# Tuning an antibody against an N-acetyltransferase domain

The surface this antibody Fv covers is mostly loop, bordered by parts of strands and a helix, and mixes charged side chains with nonpolar ones. It belongs to an N-acetyltransferase domain-containing protein from Rhodobacterales. All structures and binding effects described here are computer predictions, not laboratory measurements.

Target sequence: MNNTVENIYKTPCLTIRNFADSDWKRLQGFGGKPQVARMMMSLKSPWSEQDVKIWMKRAPYCGRLGFRAGIYLGADLIGFVGIGGNPASCAYAIDPDYWGKGYASEAFHGLLSHCFKHLGLEFVEADHFTDNPASGRILQKSGFVQTGTDMGESAARLEPAPNITYRLTKSQFKAKTDEIS

Starting antibody: VH: DVQLQESGPSLVKPSQTLSLTCSVTGDSLTRKLWSWIRKFPGNRLEYMGYVFDGDITYYNPSLKSRISITRDTSKNQYYLDLNSVTTEDTATYYCANLFRSYWGQGTLVTVSA VL: DIVLTQSPATLSVTPGNSVSLSCRASQSVGRSLHWYQQKSHESPRLLIKYATTLDSGIPSRFRGRGRGTRFRLSINSVETEDFGMYFCQQSNAEPLTFGGGTKLEIK

Here is the predicted structure of the unmutated complex.
Amino acid sequence: MNNTVENIYKTPCLTIRNFADSDWKRLQGFGGKPQVARMMMSLKSPWSEQDVKIWMKRAPYCGRLGFRAGIYLGADLIGFVGIGGNPASCAYAIDPDYWGKGYASEAFHGLLSHCFKHLGLEFVEADHFTDNPASGRILQKSGFVQTGTDMGESAARLEPAPNITYRLTKSQFKAKTDEIS
Amino acid sequence: DVQLQESGPSLVKPSQTLSLTCSVTGDSLTRKLWSWIRKFPGNRLEYMGYVFDGDITYYNPSLKSRISITRDTSKNQYYLDLNSVTTEDTATYYCANLFRSYWGQGTLVTVSA
Amino acid sequence: DIVLTQSPATLSVTPGNSVSLSCRASQSVGRSLHWYQQKSHESPRLLIKYATTLDSGIPSRFRGRGRGTRFRLSINSVETEDFGMYFCQQSNAEPLTFGGGTKLEIK
Repeated sequence: MNNTVENIYKTPCLTIRNFADSDWKRLQGFGGKPQVARMMMSLKSPWSEQDVKIWMKRAPYCGRLGFRAGIYLGADLIGFVGIGGNPASCAYAIDPDYWGKGYASEAFHGLLSHCFKHLGLEFVEADHFTDNPASGRILQKSGFVQTGTDMGESAARLEPAPNITYRLTKSQFKAKTDEIS
Repeated sequence: DVQLQESGPSLVKPSQTLSLTCSVTGDSLTRKLWSWIRKFPGNRLEYMGYVFDGDITYYNPSLKSRISITRDTSKNQYYLDLNSVTTEDTATYYCANLFRSYWGQGTLVTVSA
Repeated sequence: DIVLTQSPATLSVTPGNSVSLSCRASQSVGRSLHWYQQKSHESPRLLIKYATTLDSGIPSRFRGRGRGTRFRLSINSVETEDFGMYFCQQSNAEPLTFGGGTKLEIK
């Protein structure tokens, strides 16, 4: 059977895997919303079909760092995770219709665990715009430590906006995970 | 001390493609919106568009499908291609990041037979 | 597109005197209005961002005010280095647009 999509990892509620070609419409629908796109560097609002398809295919998971992948609740694409660059930087987004249910935290913790344990990640950076404090809480919950502030640019903003920058080492992640469990 | 430098031909014939290069030193292209802006005779400024990470672009609708803005992060350069030019495209062309106050010196491109 | 109308088109002044330049938007731009200076044979230079905030390194003789549709740039005690073109620019809506400019020249 060659029609089964292999999972990258699973969490209690979620499956993280590569996008299917047909996912572009669902991804456009939630990622193109201003309240999502404005919190991300590389999403547009509105987000054209051509731009979504290019974005969706740019960095598939191939067993190593440098990928974007979909977050699935059952068959439903509800968000994405990503990690890449040098130094590595990570990001996530969830469809606003699924906010407040812990899915972002669950998927993001799974991403970090997978990359630190299996893909040779030693540390990772992240940031969030100051008008998105929920992201800061998720980063801090995962053990990220603030490194500074800057003015971030976004394809969904007409002007740069203040952001907060963070870093997480493998040992910090392990220490935080041990504390929680 | 970030510096932007435009380069390319100063004369282009009608119906040809105007191609310019912006070379950036002192900062990386990554995570920043890199724009092209032109100033017509008579001092009218027009925002043309930008390129961003992931090769995301924005183009002023007034330029429609004639414009392409691209980049090469390995060379720390980004580019303007403006197709099917007419004499009305005669202008001084600037590369810029507007909000960091980075501007090139500008290059005059004349479109003439 | 949001149209920015600058007045006067030309303003002649003796150094040491003060001037005020106007920019009017065809619809509200809130505080997303910026001022640039461009001297002969130079690139534009940001002076004022968000209607009122001086950019780093800009002399305090420059002041911006306004919101919505009506904005002004004031220069106290004009210096010889201040002559040139002044443009307003809005970032409230795409496409980003510039005003037609005011030329500040020596009397």

The prefixes H: and L: mark the antibody's heavy and light chains, and residues without a prefix belong to the target. Numbering is sequential along each chain and follows no antibody scheme. Each round alters the parent, the best design so far, and is compared with it.

## Round 1: H:D55N + L:A93N

H:Asp55 in CDR-H2 forms a salt bridge with the helix residue Arg58, while L:Ala93 in CDR-L3 grazes Leu158. What happens when both become asparagine?

The variant is predicted to bind more weakly, and the parent stays. The model cannot place it reliably, so its contacts are unknown. Asparagine removes a charge at one site and adds a polar group near a leucine at the other, but the two effects cannot be separated.

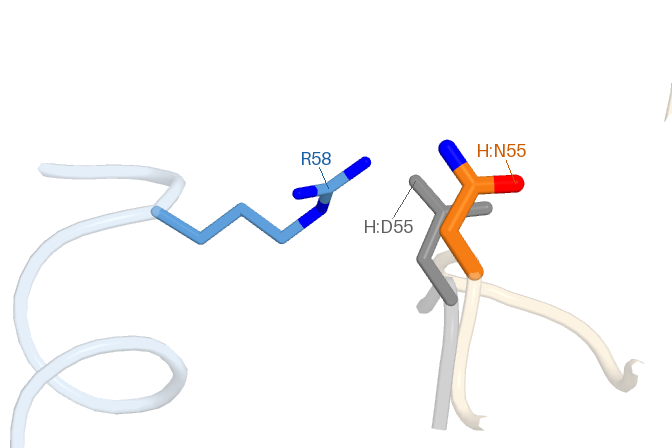
H:D55N is shown beside Arg58, with the old side chain gray, the new one orange and the target's residues blue. The close-ups each come from a single predicted structure, whose polar contacts are dashed; a bond that most other predictions lack is treated as absent in the text.

## Round 2: H:N97E

H:Asn97 in CDR-H3 makes a hydrogen bond to Glu153. How does glutamate fare in its place?

It underperforms in silico and is dropped. No dependable bound structure emerges. A likely cause is that an amide able to donate a hydrogen bond has become a negative charge facing another negative charge.

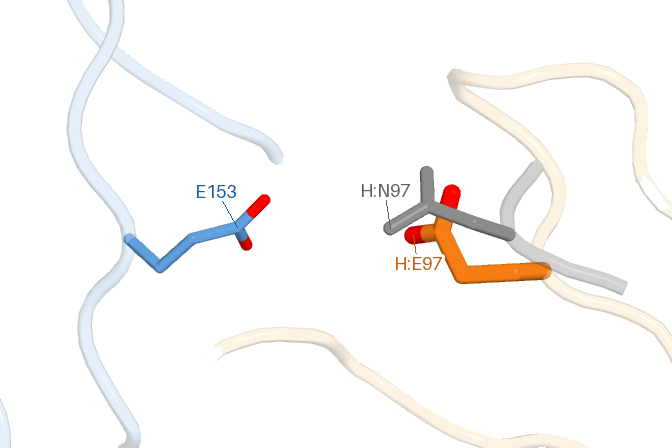
H:N97E is shown with the target's Glu153.

## Round 3: H:F52A + L:E94F

The ring of H:Phe52 in CDR-H2 lies against Met41, Glu153, Ser154 and Ala155, and L:Glu94 in CDR-L3 rests on Leu158. What comes of removing a ring at the first site and adding one at the second?

This pair is predicted to bind more weakly and is set aside. Its position on the target is uncertain. Alanine probably leaves a gap where phenylalanine spanned two target loops, though neither change is tested alone.

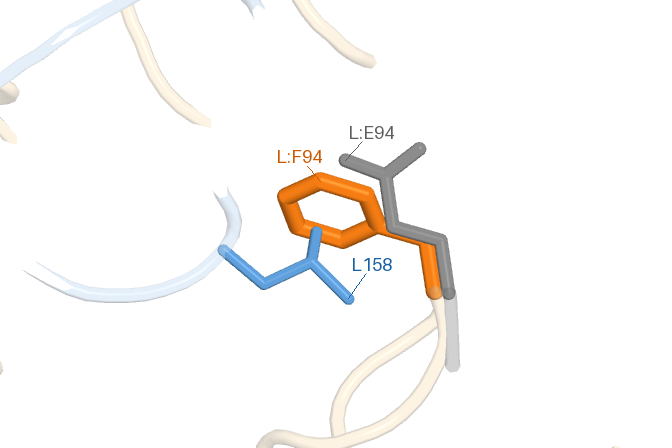
L:E94F is shown near Leu158, with the variant laid onto the earlier design's pose.

## Round 4: H:F52W + L:S91F

H:Phe52 sits between Met41 and the Glu153 to Ala155 stretch, while L:Ser91 in CDR-L3 touches Glu159 and hydrogen bonds to it. What do larger aromatic side chains do at these sites?

The variant underperforms the parent in silico and is not kept. The model settles on no trustworthy arrangement. Tryptophan may crowd a space that suits phenylalanine, and the light-chain change removes a hydroxyl that can bond to Glu159. Either could be responsible.

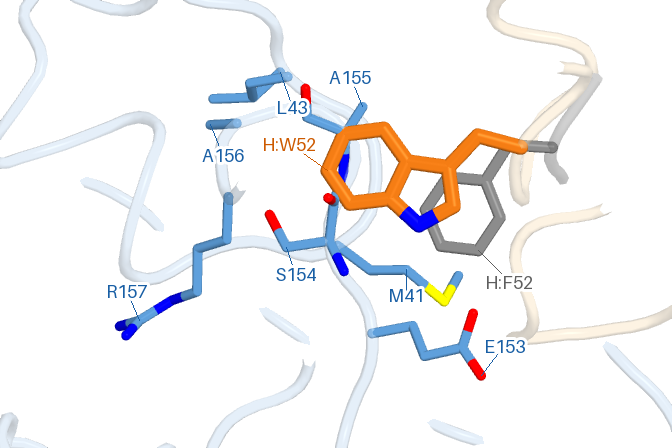
H:F52W is shown among target residues including Met41, Glu153, Ser154 and Ala155, with the variant laid onto the earlier design's pose.

## Round 5: H:R31F

H:Arg31 in CDR-H1 leans on Met41 and reaches two strand residues, making a hydrogen bond to Ser89 and a salt bridge with Asp127. How does phenylalanine compare?

Weaker binding is predicted, so arginine remains. The variant has no reliable placement. A ring could plausibly still meet the methionine, but it offers nothing to the serine hydroxyl or the aspartate's charge.

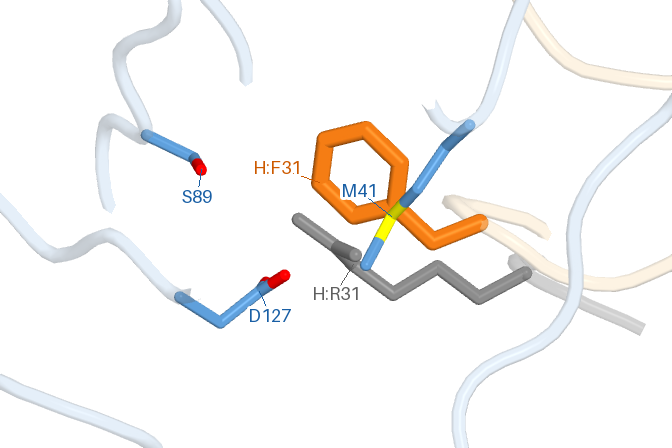
H:R31F is shown with Met41, Ser89 and Asp127.

## Round 6: L:E94W

L:Glu94 holds an acidic side chain against Leu158. What is the effect of tryptophan here?

The variant outperforms the parent in silico and takes its place. L:Trp94 also rests on Leu158, and its broad ring may cover the leucine better. That explanation is tentative, since it gains no new partner, and L:Ser32 and L:Ser91 lose their hydrogen bonds to Glu159, with L:Ser91 no longer lying against it either.

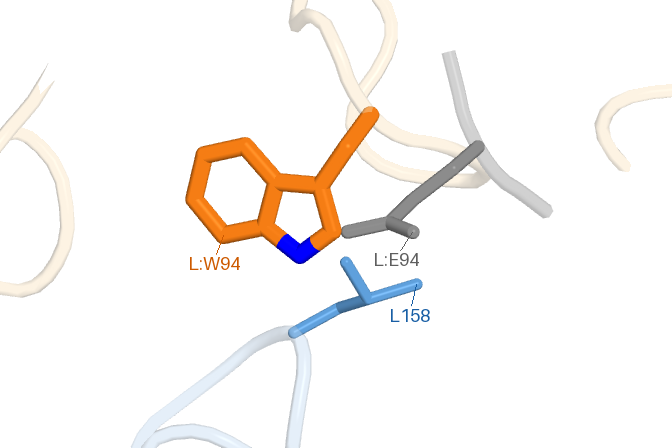
L:E94W is shown next to Leu158.

## Round 7: H:Y50E

H:Tyr50 in CDR-H2 makes only glancing contact with Lys44 and Ala155. What follows when it becomes glutamate?

Binding is predicted to be much weaker, and tyrosine is retained. No credible complex is obtained, despite the chance to pair with a lysine. The old contacts are too slight to explain the loss; the ring may instead support neighbouring antibody loops.

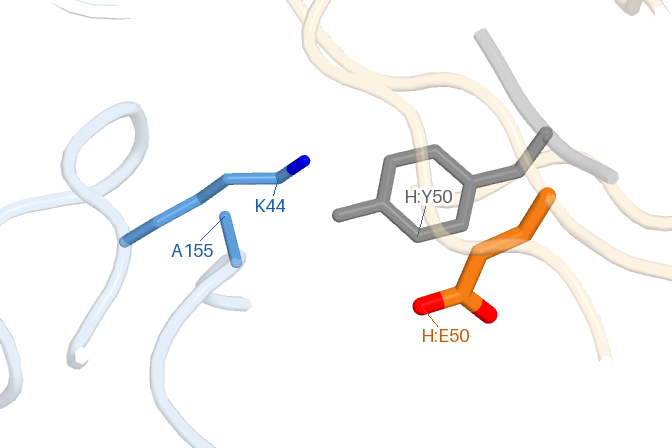
H:Y50E is shown with Lys44 and Ala155.

## Round 8: L:T53Q

L:Thr53 in CDR-L2 has no lasting contact with the target. Does the longer glutamine make a difference?

Predicted binding is essentially unchanged, and the parent stands. L:Gln53 finds no consistent partner either, probably because it lies outside the interface. Elsewhere H:Ile56 picks up contact with Lys44, without evident benefit.

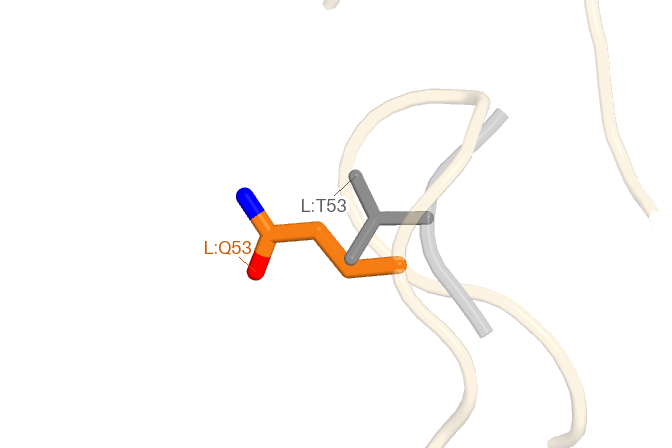
L:T53Q is shown with no target residue close enough to be drawn.

## Round 9: H:F99I

In the current parent, H:Phe99 in CDR-H3 nestles against Glu153, Leu158, Glu159 and Pro160. How does isoleucine, also hydrophobic, perform there?

It underperforms by a wide margin in silico and is discarded. The model cannot say with confidence where this variant sits. Shape seems to matter beyond hydrophobicity: a shorter, branched side chain probably cannot reproduce a flat ring's fit against this loop.

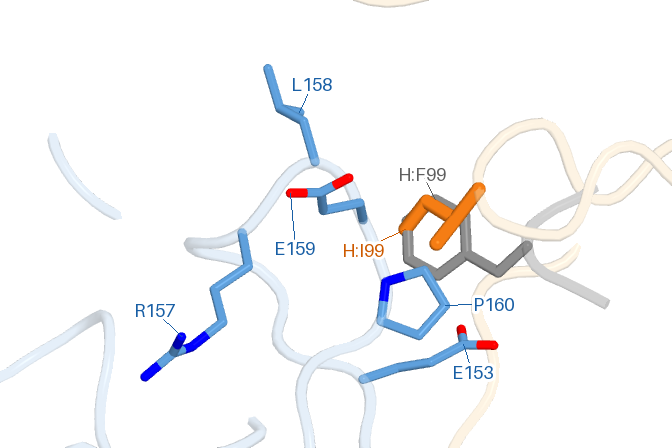
H:F99I is shown with Glu153, Arg157, Leu158, Glu159 and Pro160.

## Round 10: H:L33K + H:D55S

H:Leu33 in CDR-H1 hydrogen bonds to Glu153 through its backbone, and H:Asp55 now only brushes Arg58. What results from lysine at the first position and serine at the second?

The variant is predicted to bind far more tightly and becomes the parent, with L:Trp94 carried along. H:Lys33 keeps the backbone bond, lies along Glu153 and adds hydrogen bonds to the backbone of Ser154 and Arg157. H:Ser55 remains in marginal contact with Arg58.

Elsewhere, H:Ile56 gains contact with Ala155, and L:Ser32 and L:Ser91 recover their bonds to Glu159. H:Lys32 and H:Asn97 give up their interactions with Glu153, and H:Thr57 loses its backbone bond to Lys44. A lysine amine reaching the backbone carbonyls of an acidic loop is a plausible source of the gain, but the result belongs to both changes together.

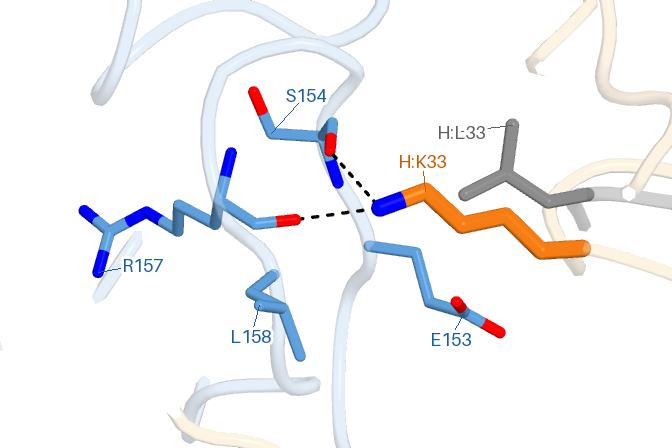
H:L33K is shown with Glu153, Ser154, Arg157 and Leu158.

## Round 11: H:F99L + L:H34S

H:Phe99 now rests on Glu159 and Pro160, and L:His34 in CDR-L1 lightly touches Glu159. What do leucine and serine do in their places?

Together they underperform in silico, and the parent is kept. H:Leu99 still meets Glu159 and Pro160, whereas L:Ser34 has no persistent target contact. Leucine may fill the space less well than a ring, and serine may be too short to reach, but the blame cannot be divided.

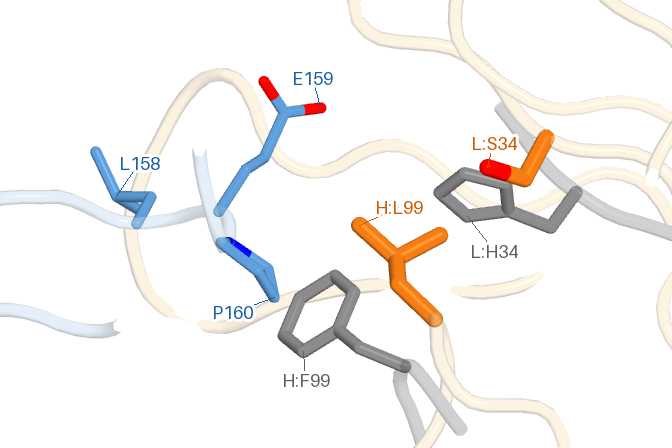
H:F99L + L:H34S is shown with Leu158, Glu159 and Pro160.

## Round 12: H:K32R + H:K33F

H:Lys32 skims Glu153, while H:Lys33 engages Glu153 and the backbone of Ser154 and Arg157. How do arginine and phenylalanine fare at these adjacent positions?

Much weaker binding is predicted, so both lysines stay. The variant cannot be placed with any certainty. Phenylalanine has no side-chain donor for the loop's backbone and may be too bulky, which makes it the likelier cause, although the arginine could contribute.

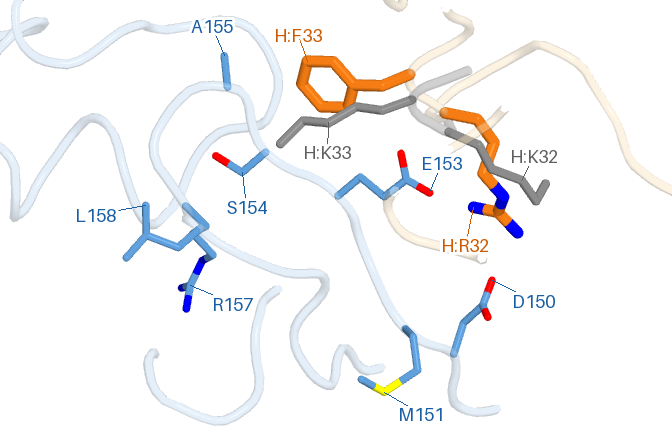
H:K32R + H:K33F is shown with target residues including Glu153, Ser154 and Arg157.

## Round 13: L:W94E

L:Trp94 lies against Leu158. What happens if the original glutamate returns in the present parent?

The two designs perform about equally in silico, and tryptophan is kept. L:Glu94 also contacts Leu158, and H:Ser55 gains a hydrogen bond to Arg58. The advantage tryptophan showed in round 6 apparently depends on the rest of the antibody, and may matter less once the heavy chain holds the loop differently.

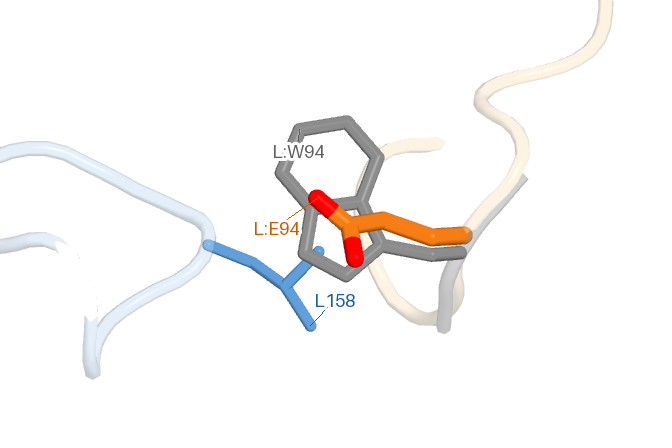
L:W94E is shown next to Leu158.

## Round 14: L:H34N

L:His34 sits at the fringe of Glu159. What does asparagine do there, with no accompanying change?

This variant is predicted to bind more weakly, and histidine stays. L:Asn34 makes no sustained contact, L:Tyr50 loses its contact with Glu159, and L:Ser91 loses its hydrogen bond to the same residue. Histidine may help organize the light chain around this glutamate, which would also fit round 11.

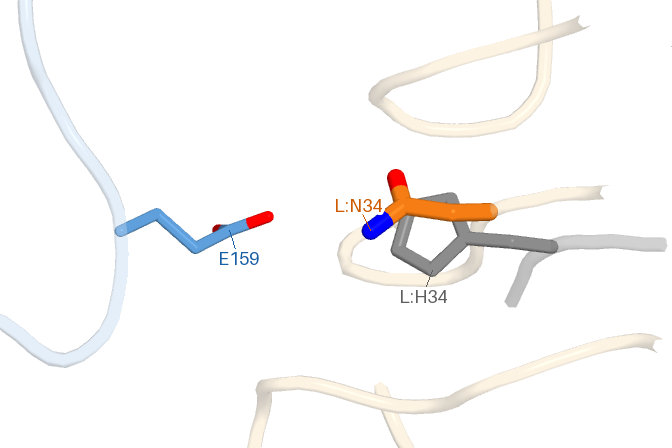
L:H34N is shown with Glu159.

## The resulting design

The best design overall is the one from round 10, carrying H:L33K + H:D55S + L:E94W. It is predicted to bind far more tightly than the starting antibody, and its interface is modelled with confidence.

Final antibody: VH: DVQLQESGPSLVKPSQTLSLTCSVTGDSLTRKKWSWIRKFPGNRLEYMGYVFDGSITYYNPSLKSRISITRDTSKNQYYLDLNSVTTEDTATYYCANLFRSYWGQGTLVTVSA VL: DIVLTQSPATLSVTPGNSVSLSCRASQSVGRSLHWYQQKSHESPRLLIKYATTLDSGIPSRFRGRGRGTRFRLSINSVETEDFGMYFCQQSNAWPLTFGGGTKLEIK

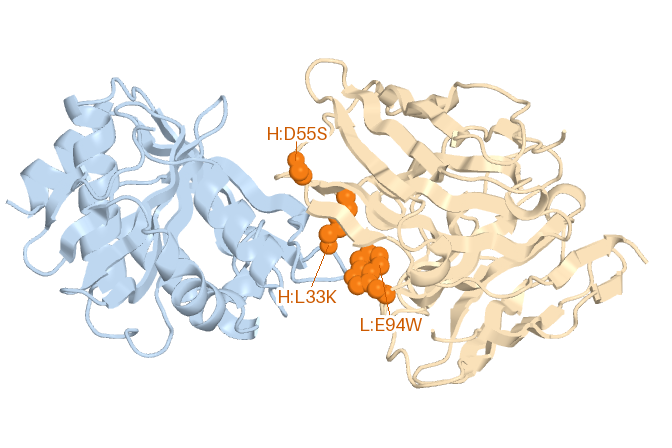
The whole final complex is shown with the target pale blue, the binder pale orange and the side chains that differ from the start as orange spheres.

## What this target wants from a binder

The predictions favor a close hold on the loop from Glu153 to Pro160. They point to lysine at H:33, donating hydrogen bonds to the loop's backbone, though its gain was seen only alongside serine at H:55. They favor phenylalanine at H:99 against Glu159 and Pro160, and small hydroxyl side chains at L:32 and L:91 for Glu159, supported by L:Tyr50 and L:His34.

Around that loop, the favored design pairs H:Arg31 with Asp127 and H:Arg100 with Asp150. H:Phe52 spans Met41 and the central loop, while H:Ile56 covers Ser42, Lys44 and Ala155. Leu158 is met by L:Leu96 and by L:94, where tryptophan and glutamate end up about equal. L:53 tolerates glutamine, and a salt bridge to Arg58 appears dispensable.

The predictions argue against glutamate at H:97 or H:50, phenylalanine at H:31, isoleucine at H:99 and asparagine at L:34. Resizing H:Phe52 and placing a ring at H:33 or L:91 also look unfavorable, on evidence from paired changes only. Light contact is no guarantee that a residue can be replaced, as H:Tyr50 and L:His34 show.